The target is uridine/cytidine kinase from Roseibium alexandrii.

Target sequence: MLVLITGASCSGKTSFARNLSAVQPYQLDLYDGVETLLPELETRHPDAEGSVVIEGLLSGSVSASRELIERCDCVIVLQTPITIRLLRSLRRDGISGWIRFIRNEFAWSRYCAPLLKPSETTVPIRHVSWQPERVGPA

Starting binder sequence: MEDEFKFDFDDDIEGLKEDVEEYLEELKDDNGPEEVIKKIILKVALKILEFAGDKKKAEKIKDKFVKYIEKMAKNRGSIDVKEFLDFLEDI

A model of the two together, with the target as the first chain:
Amino acid sequence: MLVLITGASCSGKTSFARNLSAVQPYQLDLYDGVETLLPELETRHPDAEGSVVIEGLLSGSVSASRELIERCDCVIVLQTPITIRLLRSLRRDGISGWIRFIRNEFAWSRYCAPLLKPSETTVPIRHVSWQPERVGPA
Amino acid sequence: MEDEFKFDFDDDIEGLKEDVEEYLEELKDDNGPEEVIKKIILKVALKILEFAGDKKKAEKIKDKFVKYIEKMAKNRGSIDVKEFLDFLEDI
Repeated sequence: MLVLITGASCSGKTSFARNLSAVQPYQLDLYDGVETLLPELETRHPDAEGSVVIEGLLSGSVSASRELIERCDCVIVLQTPITIRLLRSLRRDGISGWIRFIRNEFAWSRYCAPLLKPSETTVPIRHVSWQPERVGPA
Repeated sequence: MEDEFKFDFDDDIEGLKEDVEEYLEELKDDNGPEEVIKKIILKVALKILEFAGDKKKAEKIKDKFVKYIEKMAKNRGSIDVKEFLDFLEDI
């Protein structure tokens, strides 16, 4: 079972992914684009018998990102309000967090979100709404 | 040509400023609630980038905006646009 947990910057992806999986999730920001993650998945999980969780923002080639999405049994999209996400970024990284947030917001709206439209994939997509005390499964 | 999107964190402040200005232009006629908030956040980002050589002033702008964001979180996440524009005039 392969699950992608994604969402705009600072939506709580890492925390949500760790609460979902007993095994440490794959973190997309540790890879140079999705195309560098795909070979590792094929080597380590050729027949996906266990639970595999991947979290992060899609990046790299469009074809690699589409391939990853189509391999998933489900994609979870965290819908944390932009004001809360910015606040998290600023508290974590200060002004550098603001710059990173803006670049990631551009990446989310121009690249990641379009790949997850119903017209672009048949994989089940679940949207998780933000709650004031926590971000987690509905 | 493959539409390859990479997170290339370029430290070029002028390049980032141009990207933000382009994004604001794309949103110019979008007046949905979330798009209005995005425009405000991007305008504050431009102010911070204009003072990239003055870290103390950039931090002051950031700290003032954080106060508004905390207030918005208490008020269902909405931004008071007039109050925010007054903030921009003070800097």

All structures and binding effects described here are inferred by computation, and none has been observed experimentally.

The first mutant, K6→S, leaves predicted binding about the same. Neither the lysine nor the serine at this binder loop position makes a steady contact with the target. Elsewhere, binder E22 gains a salt bridge to target R110, while binder E59 and K62 lose their contacts with target I95 and L90, respectively. The starting binder remains the best design so far.

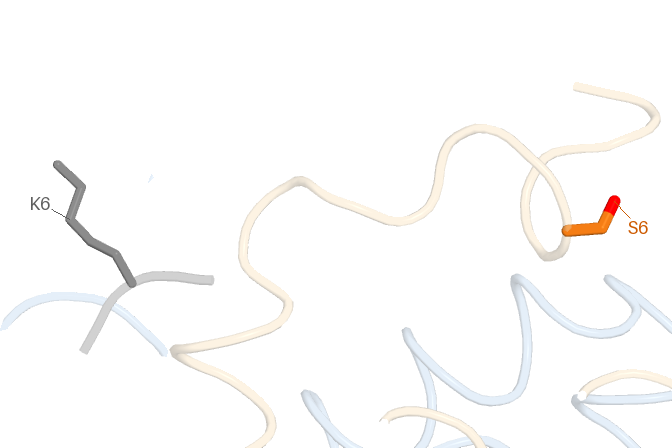
K6→S, with the old binder overlaid on the new pose and no target residue near enough to draw; close-ups show old side chains in gray, new ones in orange and target residues in blue. Only one of the repeated predictions is pictured each time, with dashes for its possible hydrogen bonds; the text follows the consensus of the predictions, so the two can differ.

F9→I also makes no appreciable difference to the modelled interface. The mutation exchanges an aromatic side chain for a branched aliphatic one in a binder loop, and neither engages the target consistently. Binder I48 picks up a contact with target I95, but the mutation is not carried forward.

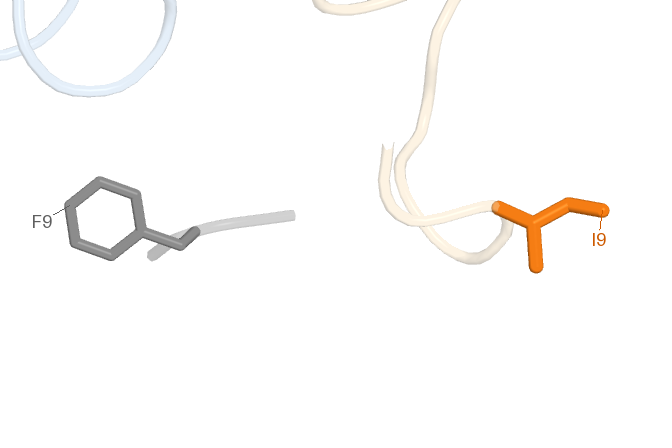
F9→I, with the old binder overlaid on the new pose and no target residue within drawing range.

With D19→E, the design is a far better predicted binder. The aspartate in the binder's first helix has no steady partner, whereas the glutamate lies against target R103 and forms a salt bridge with it. Both residues are negatively charged, so the likely advantage is the extra methylene, which brings the carboxylate within reach of the arginine. The same helix also gains nonpolar contacts: binder Y23 meets target I102, and binder E26 and L27 meet target F106. In the third helix, binder E59 loses target I95, and binder K62 loses target L90 and W98. This mutant becomes the best design so far.

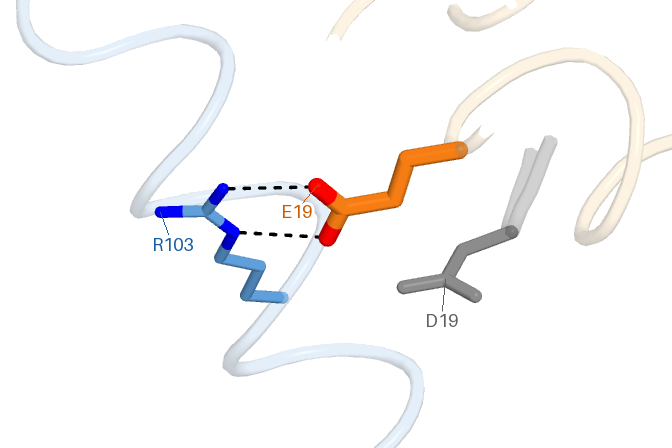
D19→E, shown with target R103.

E34→S produces a large predicted loss. The glutamate, in the binder's second helix, rests against target I82 and forms a salt bridge with target R85, although it also sits near the like-charged target E105. Serine is too short and lacks the charge to do the same, which may explain the loss. The mutant cannot be placed reliably on the target, however, so its contacts are unknown. E34 is retained.

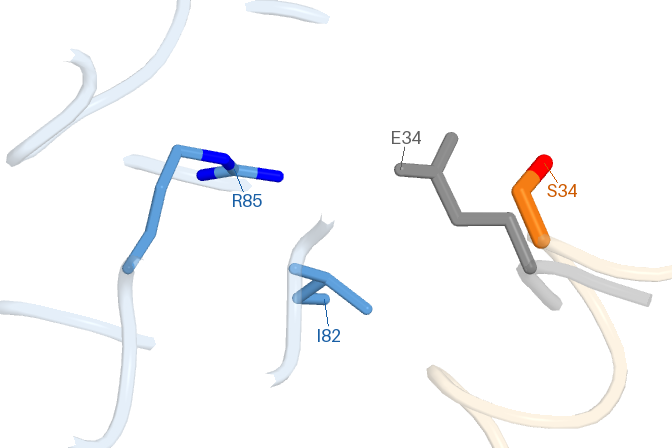
E34→S, shown with target I82 and R85.

The modelled interface deteriorates with L42→Q. Leucine at this position in the binder's second helix contacts target I102 and F106, while glutamine holds no steady contact. A polar amide is probably a poor partner for these hydrophobic side chains. The contact between binder L27 and target F106 also disappears, as does the salt bridge from binder E34 to target R85. Binder K62 regains target W98, but the mutant is set aside.

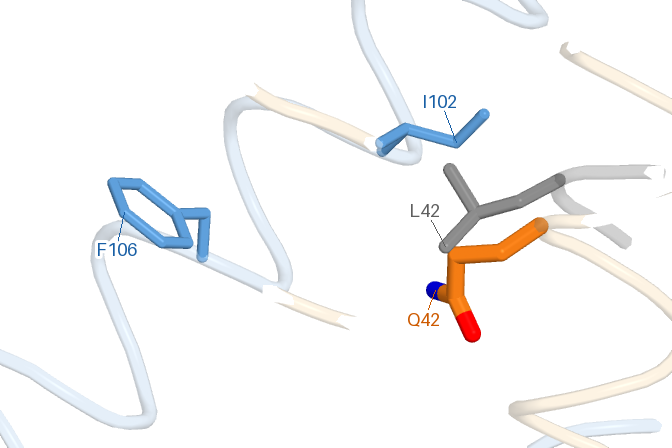
L42→Q, shown with target I102 and F106.

V44→G yields a predicted gain. The valine, also in the second helix, lies against target W98, which the glycine only grazes. Binder I41 trades its side-chain contact with W98 for a backbone hydrogen bond to it, and binder K62 and E59 regain target W98 and I95, respectively. The contacts of binder I48 with target I95 and of binder F65 with target L86 are lost. Glycine usually destabilizes a helix, but here removing the side chain may let the tryptophan approach the helix backbone. The mutation joins D19→E in the best design so far.

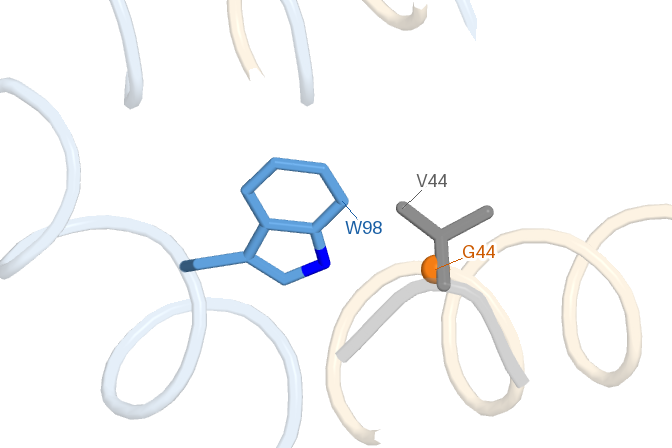
V44→G, shown with target W98.

The mutant combining D8→E, E19→T and E26→Y is a far poorer predicted binder. Before the change, binder D8 in a loop, and E19 and E26 in the first helix, form salt bridges with target R100, R103 and R110, respectively. None of these survives. E8 only brushes target R103, T19 lies against target F106, and Y26 gives up F106 for a marginal contact with target S109. Other losses include the backbone hydrogen bond between binder K6 and target S96. The loss of charge pairing with the arginines is a plausible cause, but it cannot be assigned to a single mutation. None is kept.

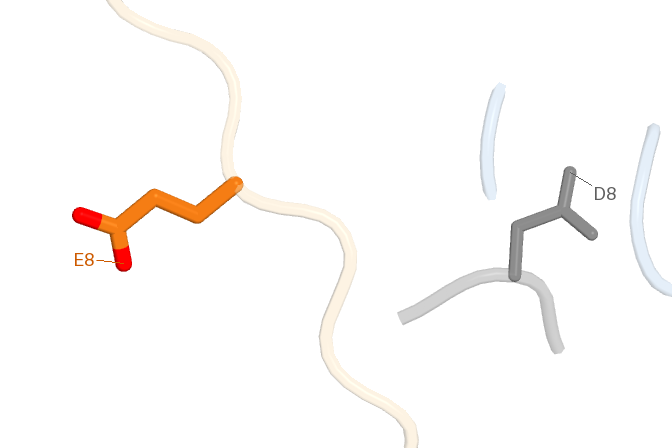
D8→E, with the old binder overlaid on the new pose and no target residue close enough to appear.

Together, K6→N, I41→Y and I69→N cause a large predicted loss. In the best design so far, binder I41 in the second helix contacts target I82, L86 and I102 and hydrogen-bonds through its backbone to W98. Binder I69 in the third helix covers target T83, L86 and L87, and binder K6 has its backbone hydrogen bond to target S96. The mutant has no dependable pose, so the new contacts cannot be described. Tyrosine may be too bulky for position 41 and asparagine too polar for position 69, but these effects are not separated. All three mutations are dropped.

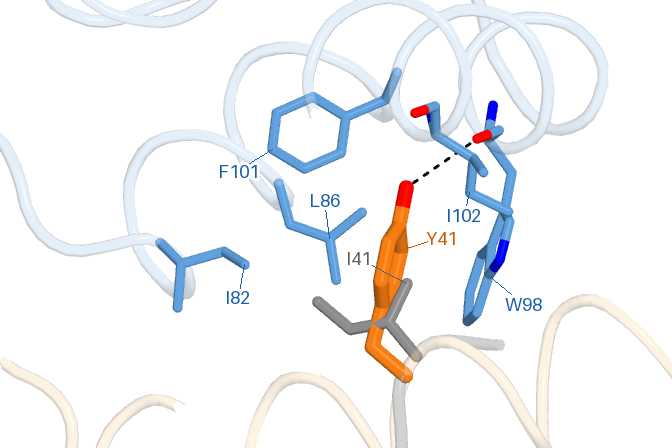
I41→Y, shown with target I82, L86, W98, F101 and I102.

A45→L leaves predicted binding essentially unchanged. Alanine at this position in the second helix reaches only target W98, while leucine extends to I99 and I102 as well. Binder L16 gains target I99, and binder I48 gains target I95 as binder E59 loses it. Leucine is chemically suited to this hydrophobic surface, and the contacts do not explain why wider coverage brings no benefit. The best design so far keeps its alanine.

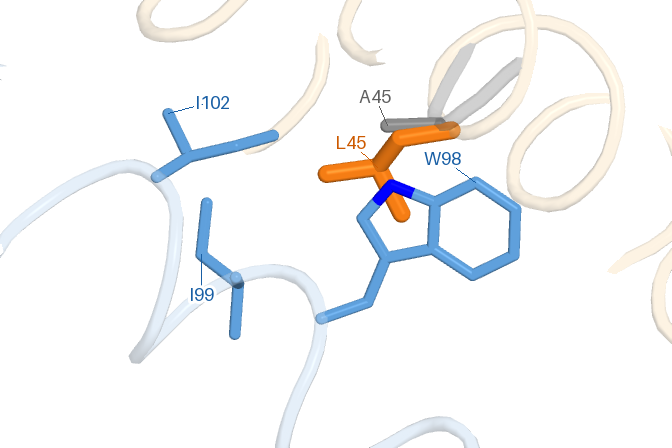
A45→L, shown with target W98, I99 and I102.

K62→Y gives neither a predicted gain nor a loss. The lysine in the binder's third helix contacts target I95 and W98, and the tyrosine ring keeps both and adds L90. Binder I48 again takes the place of E59 against target I95, and the backbone hydrogen bond between binder K6 and target S96 is lost. These changes may offset one another, and the mutant is not adopted.

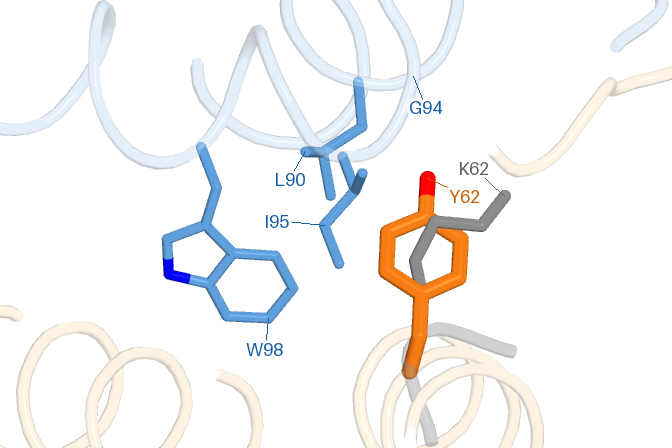
K62→Y, shown with target L90, G94, I95 and W98.

The modelled interface holds about level with G77→D. This binder loop position has no steady target contact before or after the mutation, so the added charge has no partner there. Binder F5 loses its contact with target I95 without evident cost. The glycine stays.

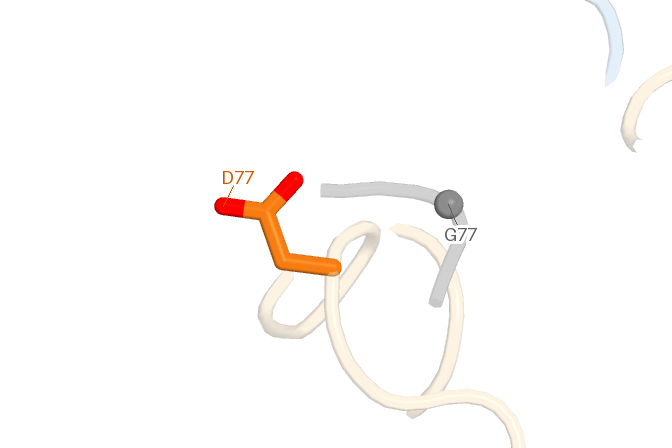
G77→D, with the old binder overlaid on the new pose and no target residue near enough to show.

L42→F makes the design a poorer predicted binder. Phenylalanine preserves the leucine's contacts with target I102 and F106 and adds E105. Around it, binder L16, E19 and V20 come into contact with target F106, but E19 no longer lies against target R103. Binder K6 loses its hydrogen bond to target S96, and binder F7 loses target I95. The larger ring may shift the binder's seating on the target. Since glutamine also gives a predicted loss here, the position appears to depend on both nonpolar character and the size or shape of leucine, which is retained.

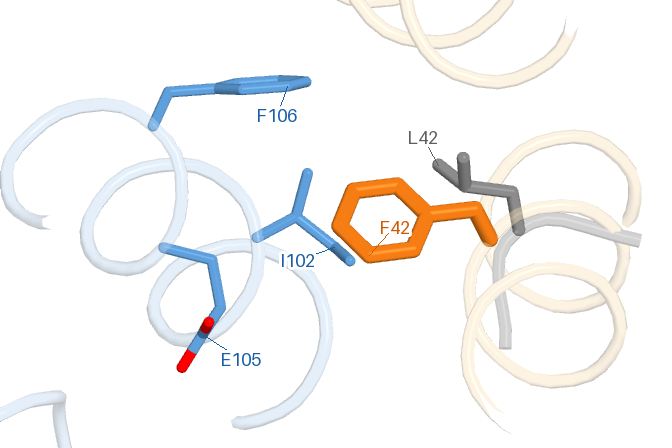
L42→F, shown with target I102, E105 and F106.

With E26→K, the modelled interface deteriorates sharply. The glutamate in the first helix rests against target F106 and forms a salt bridge with target R110. The lysine does neither and instead places a positive charge beside the arginine, probably turning attraction into repulsion. Binder E19 also loses its close fit against target R103, and binder K38 its fit against target E105. The result is consistent with the earlier mutant containing E26→Y, which lost the same salt bridge. E26 is kept.

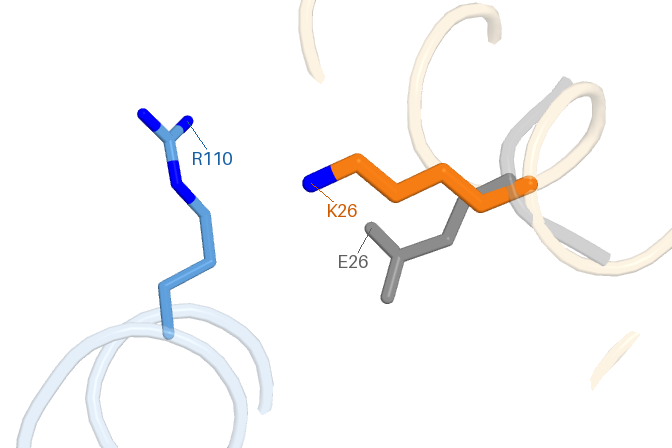
E26→K, shown with target R110 and with the old binder overlaid on the new pose.

Combining A45→L, K62→Y and M72→L gives a better predicted binder. As in the single mutants, binder L45 spans target W98, I99 and I102, and binder Y62 covers target L90, I95 and W98. In the third helix, L72 makes only slight contact with target T83, which the methionine lay against. Binder L16, I41 and I48 gain target I99, W98 and I95, respectively, while the contacts of binder K6 with target S96, F7 with I99 and E59 with I95 are lost. Fuller enclosure of target W98 may underlie the gain. However, A45→L and K62→Y are each neutral alone and M72→L is not tested separately, so the credit belongs to the combination. All three enter the best design so far.

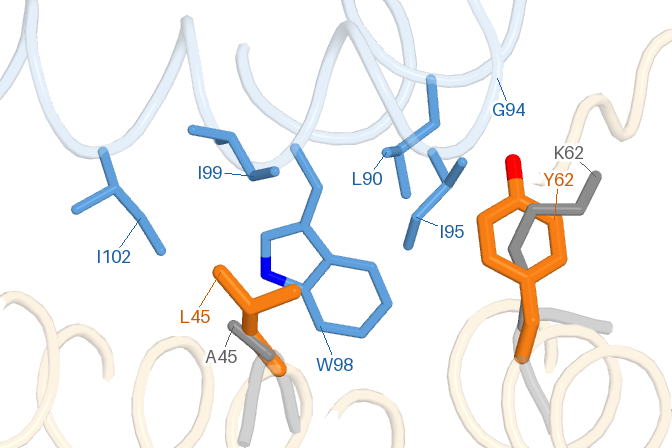
K62→Y and A45→L, shown with target L90, G94, I95, W98, I99 and I102.

E4→P has little effect on predicted binding. The glutamate, in a loop near the binder's N-terminus, only skims target R91 and G94. With proline, a hydrogen bond forms between the backbone at this position and the backbone of target I95. The contacts leave it unclear why this brings no gain, and the mutation is not carried forward.

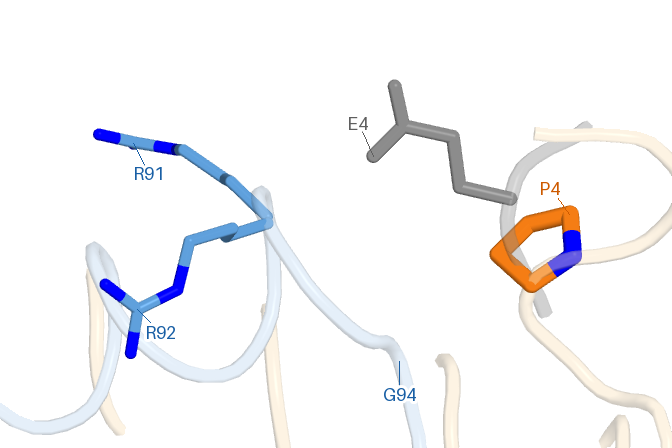
E4→P, shown with target R91, R92 and G94.

The mutant carrying D11→E, Y23→G and G32→S is a comparable predicted binder. In the binder's loops, position 11 goes from no steady contact to a glancing one with target R103, and position 32 remains without a partner. In the first helix, Y23 lies against target I102 and F106, whereas glycine retains only a faint contact with F106. Binder L45 loses target I102 and binder Y62 loses target L90, but binder E34 is no longer close to the like-charged target E105. The tyrosine may contribute less than its contacts suggest, or the other changes may compensate. The best design so far is unchanged.

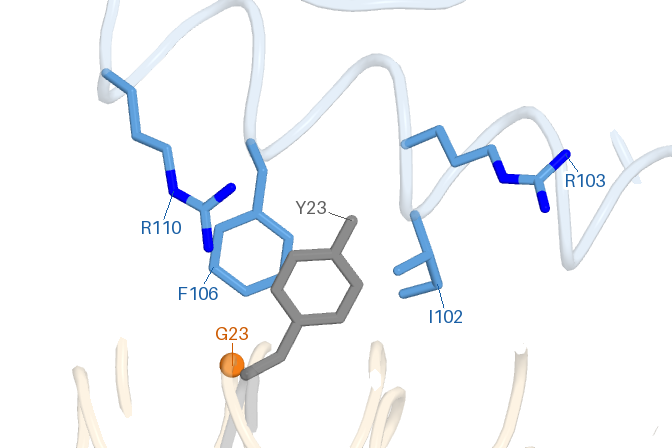
Y23→G, shown with target I102, R103, F106 and R110.

D8→L, E34→Y and L45→R together result in a large predicted loss. Binder loop position 8 has no steady contact with either side chain in this design. Y34 keeps the contact with target I82 and removes the like-charge pairing with target E105, yet the salt bridge from binder K38 to E105 disappears. R45 touches the same target residues as leucine, W98, I99 and I102, but brings a charge into a hydrophobic patch, which is probably costly. Binder L16 loses target I99, while binder E4 gains contact with target I95 and a hydrogen bond to its backbone. The mutations are not tested separately, and none is kept.

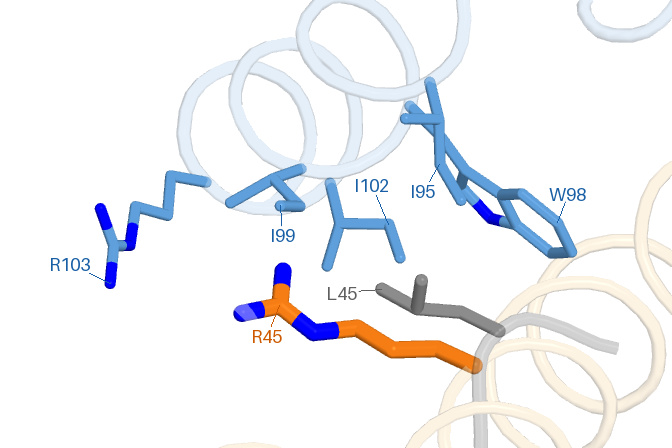
L45→R, shown with target I95, W98, I99, I102 and R103.

The best design overall carries D19→E, V44→G, A45→L, K62→Y and M72→L. It is a far better predicted binder than the starting design, and its interface is modelled with confidence.

Final binder sequence: MEDEFKFDFDDDIEGLKEEVEEYLEELKDDNGPEEVIKKIILKGLLKILEFAGDKKKAEKIYDKFVKYIEKLAKNRGSIDVKEFLDFLEDI

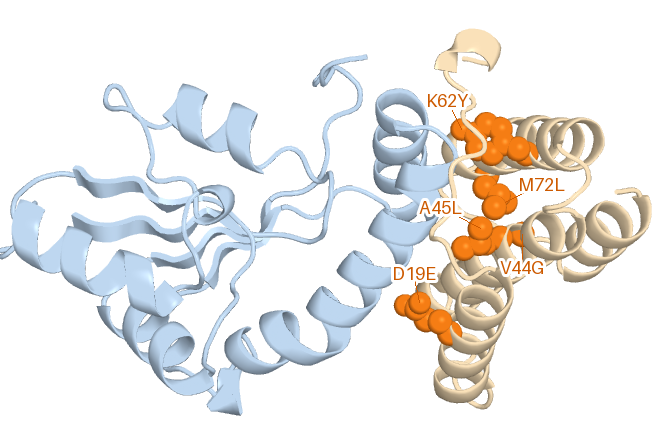
The final complex, with the target in pale blue, the binder in pale orange and the side chains that differ from the start as orange spheres.

Against this target, the predictions favor a binder that covers a hydrophobic, largely helical surface and pairs with the charges around it. Binder I41, L42, L45, I48, Y62, F65 and I69 supply the nonpolar center, meeting target I82, L86, L87, L90, I95, W98, I99, I102 and F106. Position 42 does best with leucine among the residues tried, and glycine at position 44 is preferred to valine beside target W98. Leucine at 45 and tyrosine at 62 give a predicted gain only when introduced together with leucine at 72. At the edges, the predictions favor glutamate at binder positions 19 and 26, facing target R103 and R110, and glutamate over serine at position 34, beside target I82. Binder K38 and E70 add salt bridges to target E105 and R91, although neither position is varied.

The single mutants argue against a positive charge at binder position 26, glutamine or phenylalanine at 42, and serine at 34. Less direct evidence, from combined mutations, argues against a bulky ring at 41, a polar residue at 69 and a charge at 45. Single changes in the binder's loops have little predicted effect, and additional contacts alone do not reliably make a better predicted binder.